The starting design is a 112-residue nanobody set against a mostly helical surface of a hemerythrin domain-containing protein from an unclassified Sphingomonas.

Target sequence: MSHHSLERLIGDHRRIVALATALADAAVDPHQRPHQLRDAVDGLLEAVIPHLANGDRDIYPRLLACNDDPDARAAHDAIRRFEGAAVDWLGYGAHWHEEAIMRDRAGFAEATAQLIDQLHARMRSENELLYPLALQASAIRLRA

Starting nanobody: EVQLVESGGGLVQAGGSLRLSCVASGIISSSGQMAWYRQPPGNERDWVATIRRSITAYADSVKGRFTVSRDNAKNTLYLQMNSLEPEDTATYYCWDSANNIWGQGTLVTVSS

Predicted starting complex, target first:
């Protein structure tokens, strides 16, 4: 059983949603300066990367080992779609250094929107499918 | 004033190895993202590898051959480069996201 709890994981999602929403709004606001945008990116990366990596390391392998649950196929398909997301966010963070944002503001806004959409889809699938299965499989606990 | 100084570049034959170091001359965030970039002669600067805490990512062209690591006690970022190819010839730069600073670079030349 991992040391993660559903209560903590959902709390992470709420924090990540708040940070992602703020970044998405800032990315299309022409009054935001590149260093402010970079700070917002860094804040989101600090929240999202460890959360995704912990799930990939501690939770998803246990779900992939569960083959006799009616939802196992759906869970496996969802996990395959999410594969590499923490690495994608880390690459986004390297690519969009302050000078890159300054040079291509529109590209930054587009890349940001695409990754945030993917993140929302992942978190929704986690809330609705993967975390309930993880709780049933004793891969996570209800409360810390 | 925080500065980054790269070292470890040089001339190496194809198939060889080099280890690059990037030493920070001040306090840098232990939780910030750091990265290696490279600029081949006559080309733009390309991303190579990045690390945040213990999580790493690599450009496809270097996966399996290069390893990025970080020693926070020494304020040093490393790039272990194995199985070097002539296409790896470039000036390699270190970047620290928290301070938005770049090093001056270290030249790697891989001969055939």

Numbering runs sequentially along each chain, without an antibody scheme. The binder gathers Gln33 from CDR1, along with Thr50, Arg52, Ile55 and Ala57 from CDR2, around the target's Leu90. Its framework residues Tyr37, Trp47 and Trp102 join Trp95 from CDR3 in covering the target's Ala94 and His97, while its Asn100 hydrogen-bonds to the target's Glu98.

All structures and effects here are computed predictions of the interface, not measurements. Each step makes one or two substitutions in the best design so far and is compared with it.

## Step 1: Ser31Thr

Q: The binder's Ser31, in CDR1, makes no steady contact with the target. Would Ser31Thr tighten or loosen the grip?

A: Neither, the prediction says. Threonine finds no steady partner either, so its extra methyl group seems to have little to act on. Serine stays.

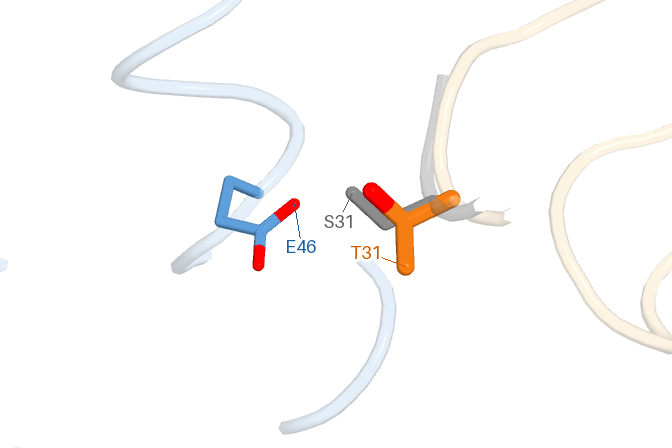
Ser31Thr near target Glu46, with the old side chain gray, the new one orange and target residues blue, as in all the close-ups. These views use one predicted model apiece and draw its polar contacts as dashes; the text follows the consensus of the predictions, so the two can differ.

## Step 2: Ser97Glu

Q: In CDR3, Ser97 just grazes the target's Arg38 and Asp42. Is Ser97Glu worth trying?

A: Probably not; binding is predicted to fall sharply. The variant has no reliable docked position and is dropped. Glutamate might suit the arginine, but it probably brings too much bulk, and a negative charge close to the aspartate.

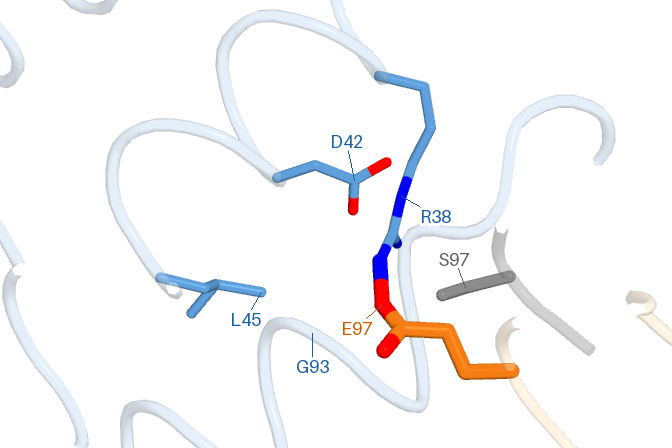
Ser97Glu with target Arg38, Asp42, Leu45 and Gly93.

## Step 3: Arg52Thr

Q: Arg52, in CDR2, rests against the target's Leu45 and Leu90. Is the Arg52Thr variant a stronger binder than the best design so far?

A: No, it is predicted to be much weaker, with no convincing placement on the target. Short, branched threonine likely cannot cover the leucines as arginine's long hydrocarbon stem does. Arginine stays.

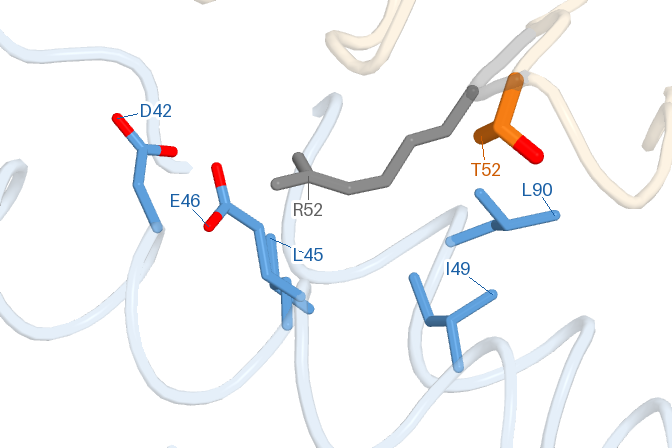
Arg52Thr with target Leu45, Glu46, Ile49 and Leu90.

## Step 4: Ile55Tyr and Ala57Leu

Q: In CDR2, Ile55 touches the target's Ala53 and Leu90, and Ala57 also meets that leucine. Is a variant with Ile55Tyr and Ala57Leu worth synthesizing for tighter binding?

A: No, it is expected to bind worse, and how it sits becomes uncertain. Two larger side chains may crowd this surface, though neither can be blamed individually. Both are discarded.

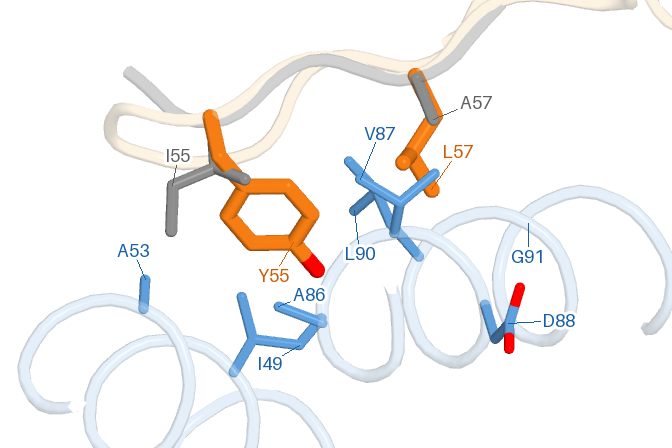
Ile55Tyr and Ala57Leu, laid onto the earlier design's pose, with target Ile49, Ala53, Val87 and Leu90.

## Step 5: Thr50Gln

Q: Thr50, in CDR2, lies against the target's Leu90 and Ala94. Say we engineer in Thr50Gln: gain, loss or no real change?

A: A large predicted loss, with no trustworthy arrangement of the two proteins. A long, polar amide is probably a poor fit for this close, nonpolar contact. Threonine is kept.

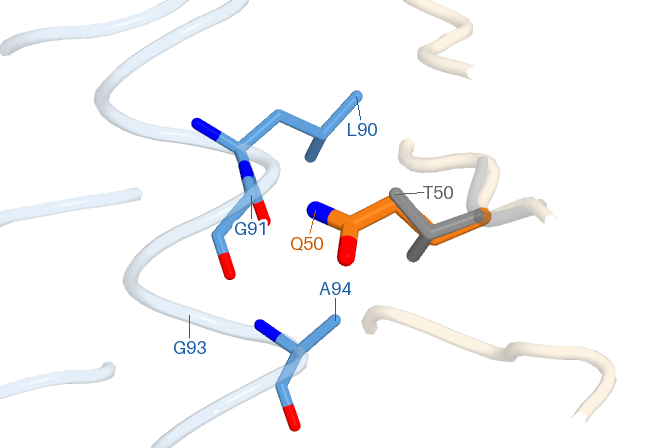
Thr50Gln, laid onto the earlier design's pose, with target Leu90, Gly93 and Ala94.

## Step 6: Arg52Trp

Q: Back to Arg52 and its contacts with the target's Leu45 and Leu90. Does Arg52Trp give the target a stronger partner?

A: No, an equivalent one by prediction. Tryptophan keeps target Leu90 and trades Leu45 for Ile49 and Pro50, while the binder's Gln33 gains packing and a backbone hydrogen bond at target Ala94. The ring seems to exchange one nonpolar patch for another of similar value. Arginine remains.

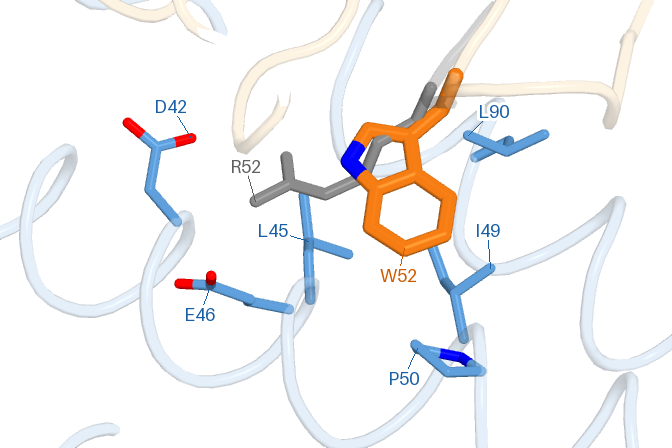
Arg52Trp with target Leu45, Ile49, Pro50 and Leu90.

## Step 7: Asn100Phe

Q: Asn100, in CDR3, hydrogen-bonds to the target's Glu98. Would Asn100Phe tighten or loosen the hold?

A: Loosen it greatly, according to the prediction, which no longer places the binder with confidence. Phenylalanine cannot donate a hydrogen bond and would likely put a greasy ring beside a charged group. It is not kept.

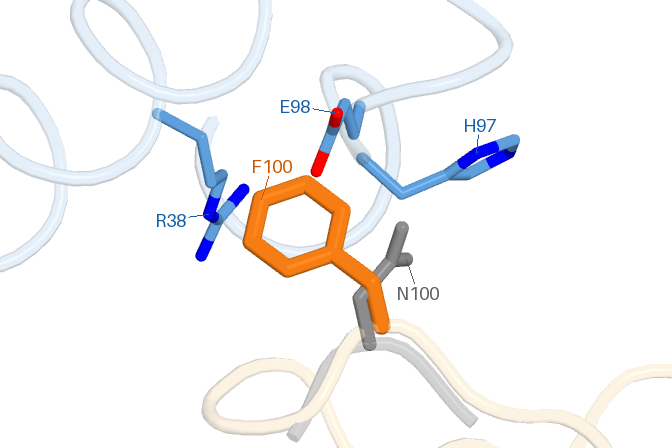
Asn100Phe, laid onto the earlier design's pose, with target Arg38, His97 and Glu98.

## Step 8: Asn100Asp

Q: What about Asn100Asp, at that same hydrogen bond to the target's Glu98? Worth it?

A: Probably not; predicted binding drops steeply, and the docking is again unreliable. Aspartate has nearly asparagine's shape but replaces the donor with a negative charge. Together with phenylalanine, this suggests that the target's glutamate needs a hydrogen-bond donor. Asparagine stays.

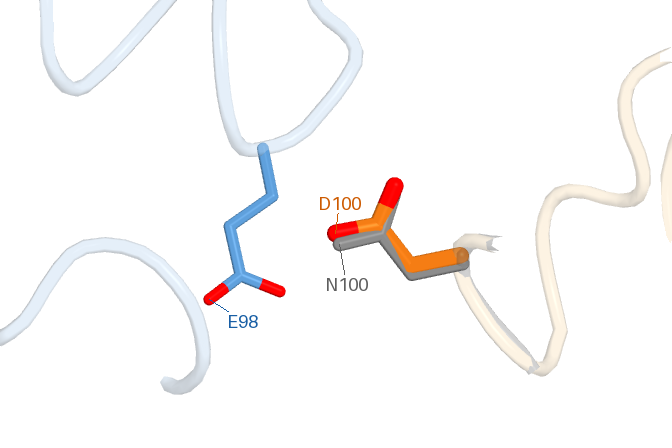
Asn100Asp, laid onto the earlier design's pose, with target Glu98.

## Step 9: Arg52Lys

Q: Arg52 still leans on the target's Leu45 and Leu90. Is the Arg52Lys variant a stronger binder than the best design so far?

A: Yes, it is predicted to be much stronger. Lysine keeps both leucines, adds packing against target Glu46 and Ile49, and forms a salt bridge with that glutamate. The binder's Trp95 loses touch with target Ala94. Lysine's slim, flexible chain probably settles among these residues better than arginine's broad tip allows. Arg52Lys is carried forward.

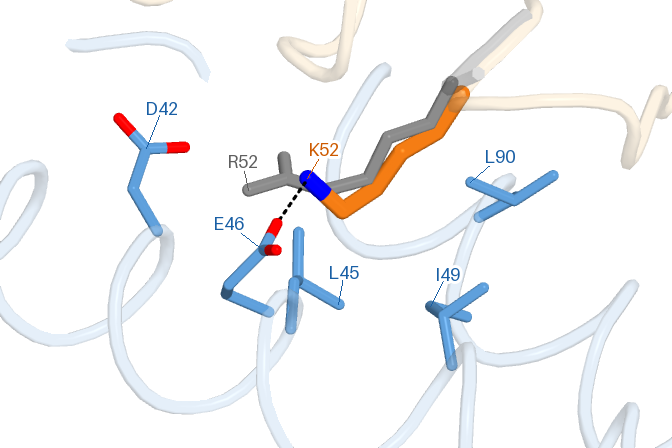
Arg52Lys with target Leu45, Glu46, Ile49 and Leu90.

## Step 10: Arg53Asn

Q: Next door in CDR2, Arg53 now forms a salt bridge with the target's Glu46 and rests on its Pro50. Is Arg53Asn worth synthesizing?

A: Probably not; predicted binding looks unchanged. Asparagine only brushes target Ile49 and Pro50, and the binder's Ile55 loses its contact with Ile49. The lost contacts do not explain the even result, though the salt bridge may simply contribute little. Arginine is retained.

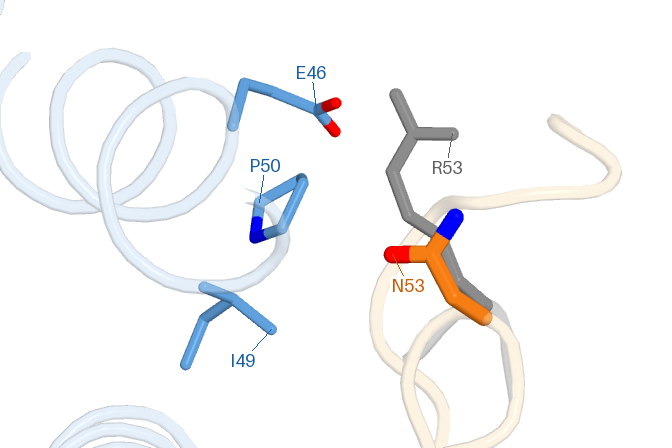
Arg53Asn with target Glu46, Ile49 and Pro50.

## Step 11: Ile55Val

Q: Ile55 currently meets the target's Ile49, Ala53 and Leu90. Say we make Ile55Val: gain, loss or no real change?

A: A predicted gain. Valine holds on to target Ile49 and Leu90 and touches Ala86 in place of Ala53. One carbon smaller but still branched and nonpolar, it may nestle more easily against the helices. It joins Lys52 in the best design so far.

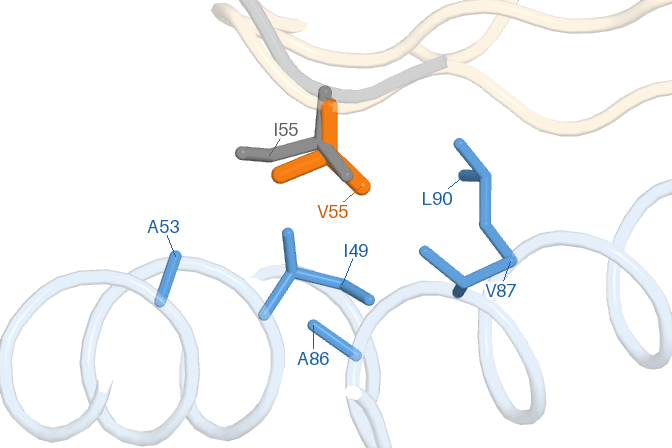
Ile55Val with target Ile49, Ala53, Ala86 and Leu90.

## Step 12: Ser31Ile and Lys52His

Q: Ser31 now grazes the target's Glu46, while Lys52 forms a salt bridge with it and lies along Leu45, Ile49 and Leu90. Do Ser31Ile and Lys52His give the target a stronger partner?

A: No, a far weaker one is predicted. Isoleucine presses against target Glu46. Histidine hydrogen-bonds to that glutamate and keeps Ile49 and Leu90, but loses Leu45 and the salt bridge. The shorter, rigid ring may fit poorly, or isoleucine may be unwelcome beside a charge; the pair cannot tell us which. Neither is kept.

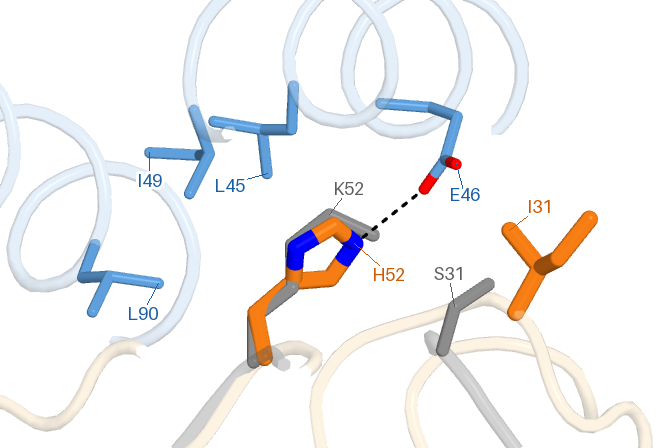
Lys52His and Ser31Ile with target Leu45, Glu46, Ile49 and Leu90.

## Step 13: Ile51Thr

Q: Ile51, in CDR2, has only a glancing contact with the target's Leu90. Would Ile51Thr tighten or loosen the grip?

A: Neither, as modelled. Threonine's contact is just as faint, although the binder's Trp47 picks up target Gly91. This side chain seems to contribute little to the interface, and isoleucine stays.

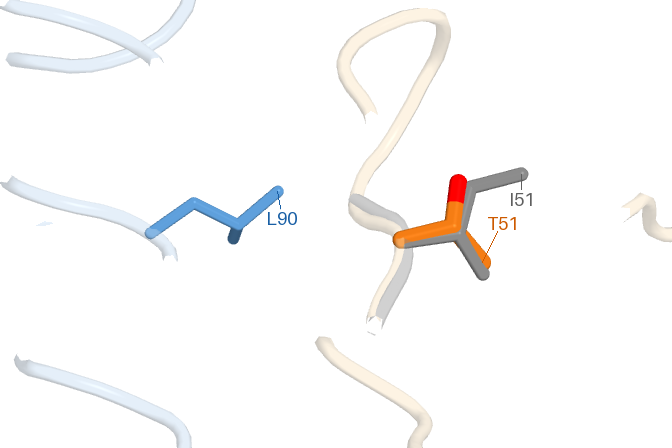
Ile51Thr with target Leu90.

## Step 14: Ser31Thr and Ser97Gly

Q: Ser31 skims the target's Glu46, and Ser97 now hydrogen-bonds to the target's Arg38 and Asp42. Is combining Ser31Thr with Ser97Gly worth it?

A: Not for binding; no change is expected. Threonine skims the glutamate as serine did, while glycine gives up both hydrogen bonds and only brushes target Asp42. Unless the two substitutions offset each other, those bonds appear dispensable. Both serines remain.

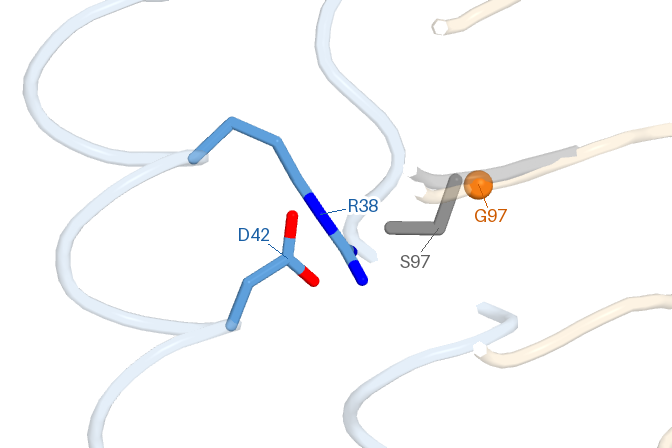
Ser97Gly with target Arg38 and Asp42.

## Step 15: Ser97Ile

Q: Starting again from Ser97 and its hydrogen bonds to the target's Arg38 and Asp42, is the Ser97Ile variant a stronger binder?

A: No, it is predicted to be much weaker, and it finds no dependable seat on the target. With glycine apparently tolerated but glutamate and isoleucine both costly, limited room is the likeliest explanation. Serine stays.

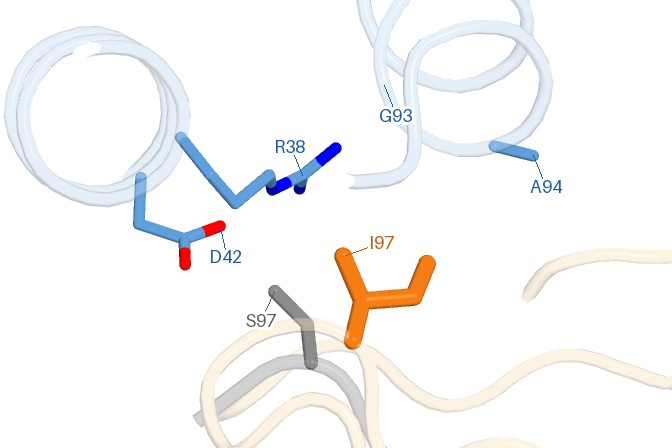
Ser97Ile, laid onto the earlier design's pose, with target Arg38, Asp42, Gly93 and Ala94.

## Step 16: Gln33Leu

Q: Gln33, in CDR1, hydrogen-bonds to the target's Arg38 and the backbone of Leu90, and sits against Leu90 and Gly93. Is Gln33Leu worth synthesizing?

A: No, it is expected to bind much worse. Leucine keeps the packing but makes neither hydrogen bond. Elsewhere, the binder's Lys52 loses target Leu90 and its Trp95 loses target Arg38. The amide probably anchors the binder in a way that supports these other contacts, and glutamine is kept.

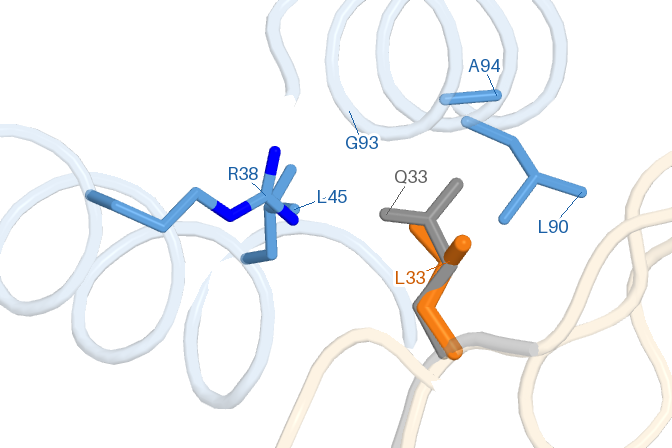
Gln33Leu with target Arg38, Leu90 and Gly93.

## Step 17: Thr50Ser

Q: Thr50 still touches the target's Leu90 and Ala94. Say we introduce Thr50Ser: gain, loss or no real change?

A: A predicted loss. Serine keeps target Leu90 but lets go of Ala94. The binder's Gln33 picks up that alanine while losing its hydrogen bond to target Arg38, and Trp47 gains target Gly91. Threonine's methyl group likely fills a space that serine leaves empty and glutamine overfills. Threonine stays.

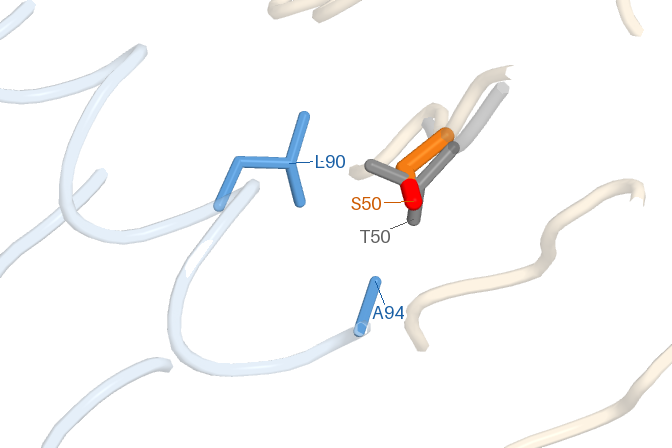
Thr50Ser with target Leu90 and Ala94.

## Step 18: Lys52Met and Thr56Ser

Q: Lys52 lies along the target's Leu45, Glu46, Ile49 and Leu90, with a salt bridge to the glutamate. Thr56, also in CDR2, lightly touches the target's Val87 and Leu90. Do Lys52Met and Thr56Ser give the target a stronger partner?

A: Yes, a stronger one is predicted. Methionine keeps all of lysine's packing without the salt bridge, and serine makes the same light contacts as threonine. Neither can take the credit alone, but the result suggests that a long, slender shape matters more than charge at position 52. Both are carried forward.

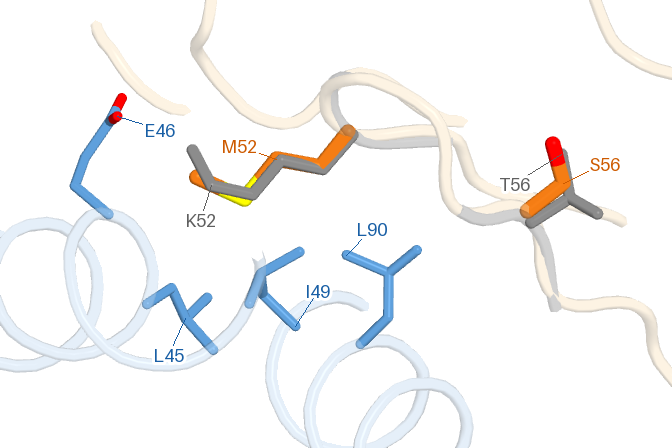
Lys52Met and Thr56Ser with target Leu45, Glu46, Ile49 and Leu90.

## What this target wants

The best design overall carries Arg52Met, Ile55Val and Thr56Ser. It is predicted to bind far better than the starting nanobody, with a confidently modelled interface.

Final nanobody: EVQLVESGGGLVQAGGSLRLSCVASGIISSSGQMAWYRQPPGNERDWVATIMRSVSAYADSVKGRFTVSRDNAKNTLYLQMNSLEPEDTATYYCWDSANNIWGQGTLVTVSS

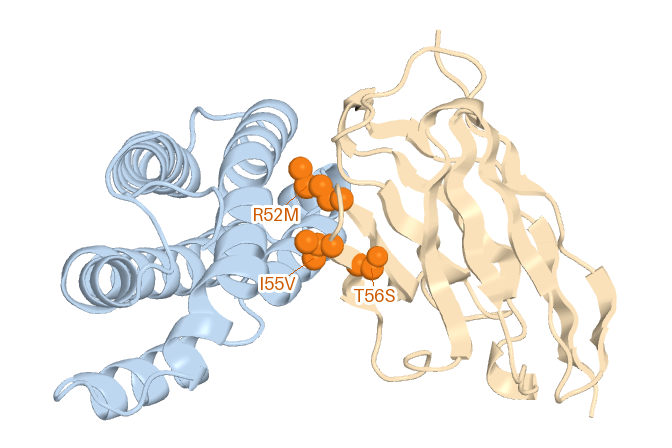
The whole final complex, with the target pale blue, the binder pale orange and the side chains that differ from the start as orange spheres.

The predictions favor a close fit around the target's Leu90 and neighboring Leu45 and Ile49. Binder position 52 does best with a long, flexible, slender side chain such as lysine or methionine; tryptophan only matches arginine, and threonine falls far short. Position 55 favors compact valine, and position 50 prefers threonine to either serine or glutamine.

They also favor keeping two amides on the binder: Gln33, facing the target's Arg38 and Leu90 backbone, and Asn100, facing its Glu98. Position 97 should stay small. The binder's Tyr37, Trp47, Trp95 and Trp102 cover the target's Ala94 and His97 in the final model, though their importance goes untested. Positions 31, 51 and 53 tolerate threonine, threonine and asparagine respectively, without predicted benefit.

The things to avoid, by these predictions, are added bulk at positions 50 and 97, enlarging 55 and 57 together, nonpolar replacements for the two amides, and negative charge facing the target's Asp42 or Glu98.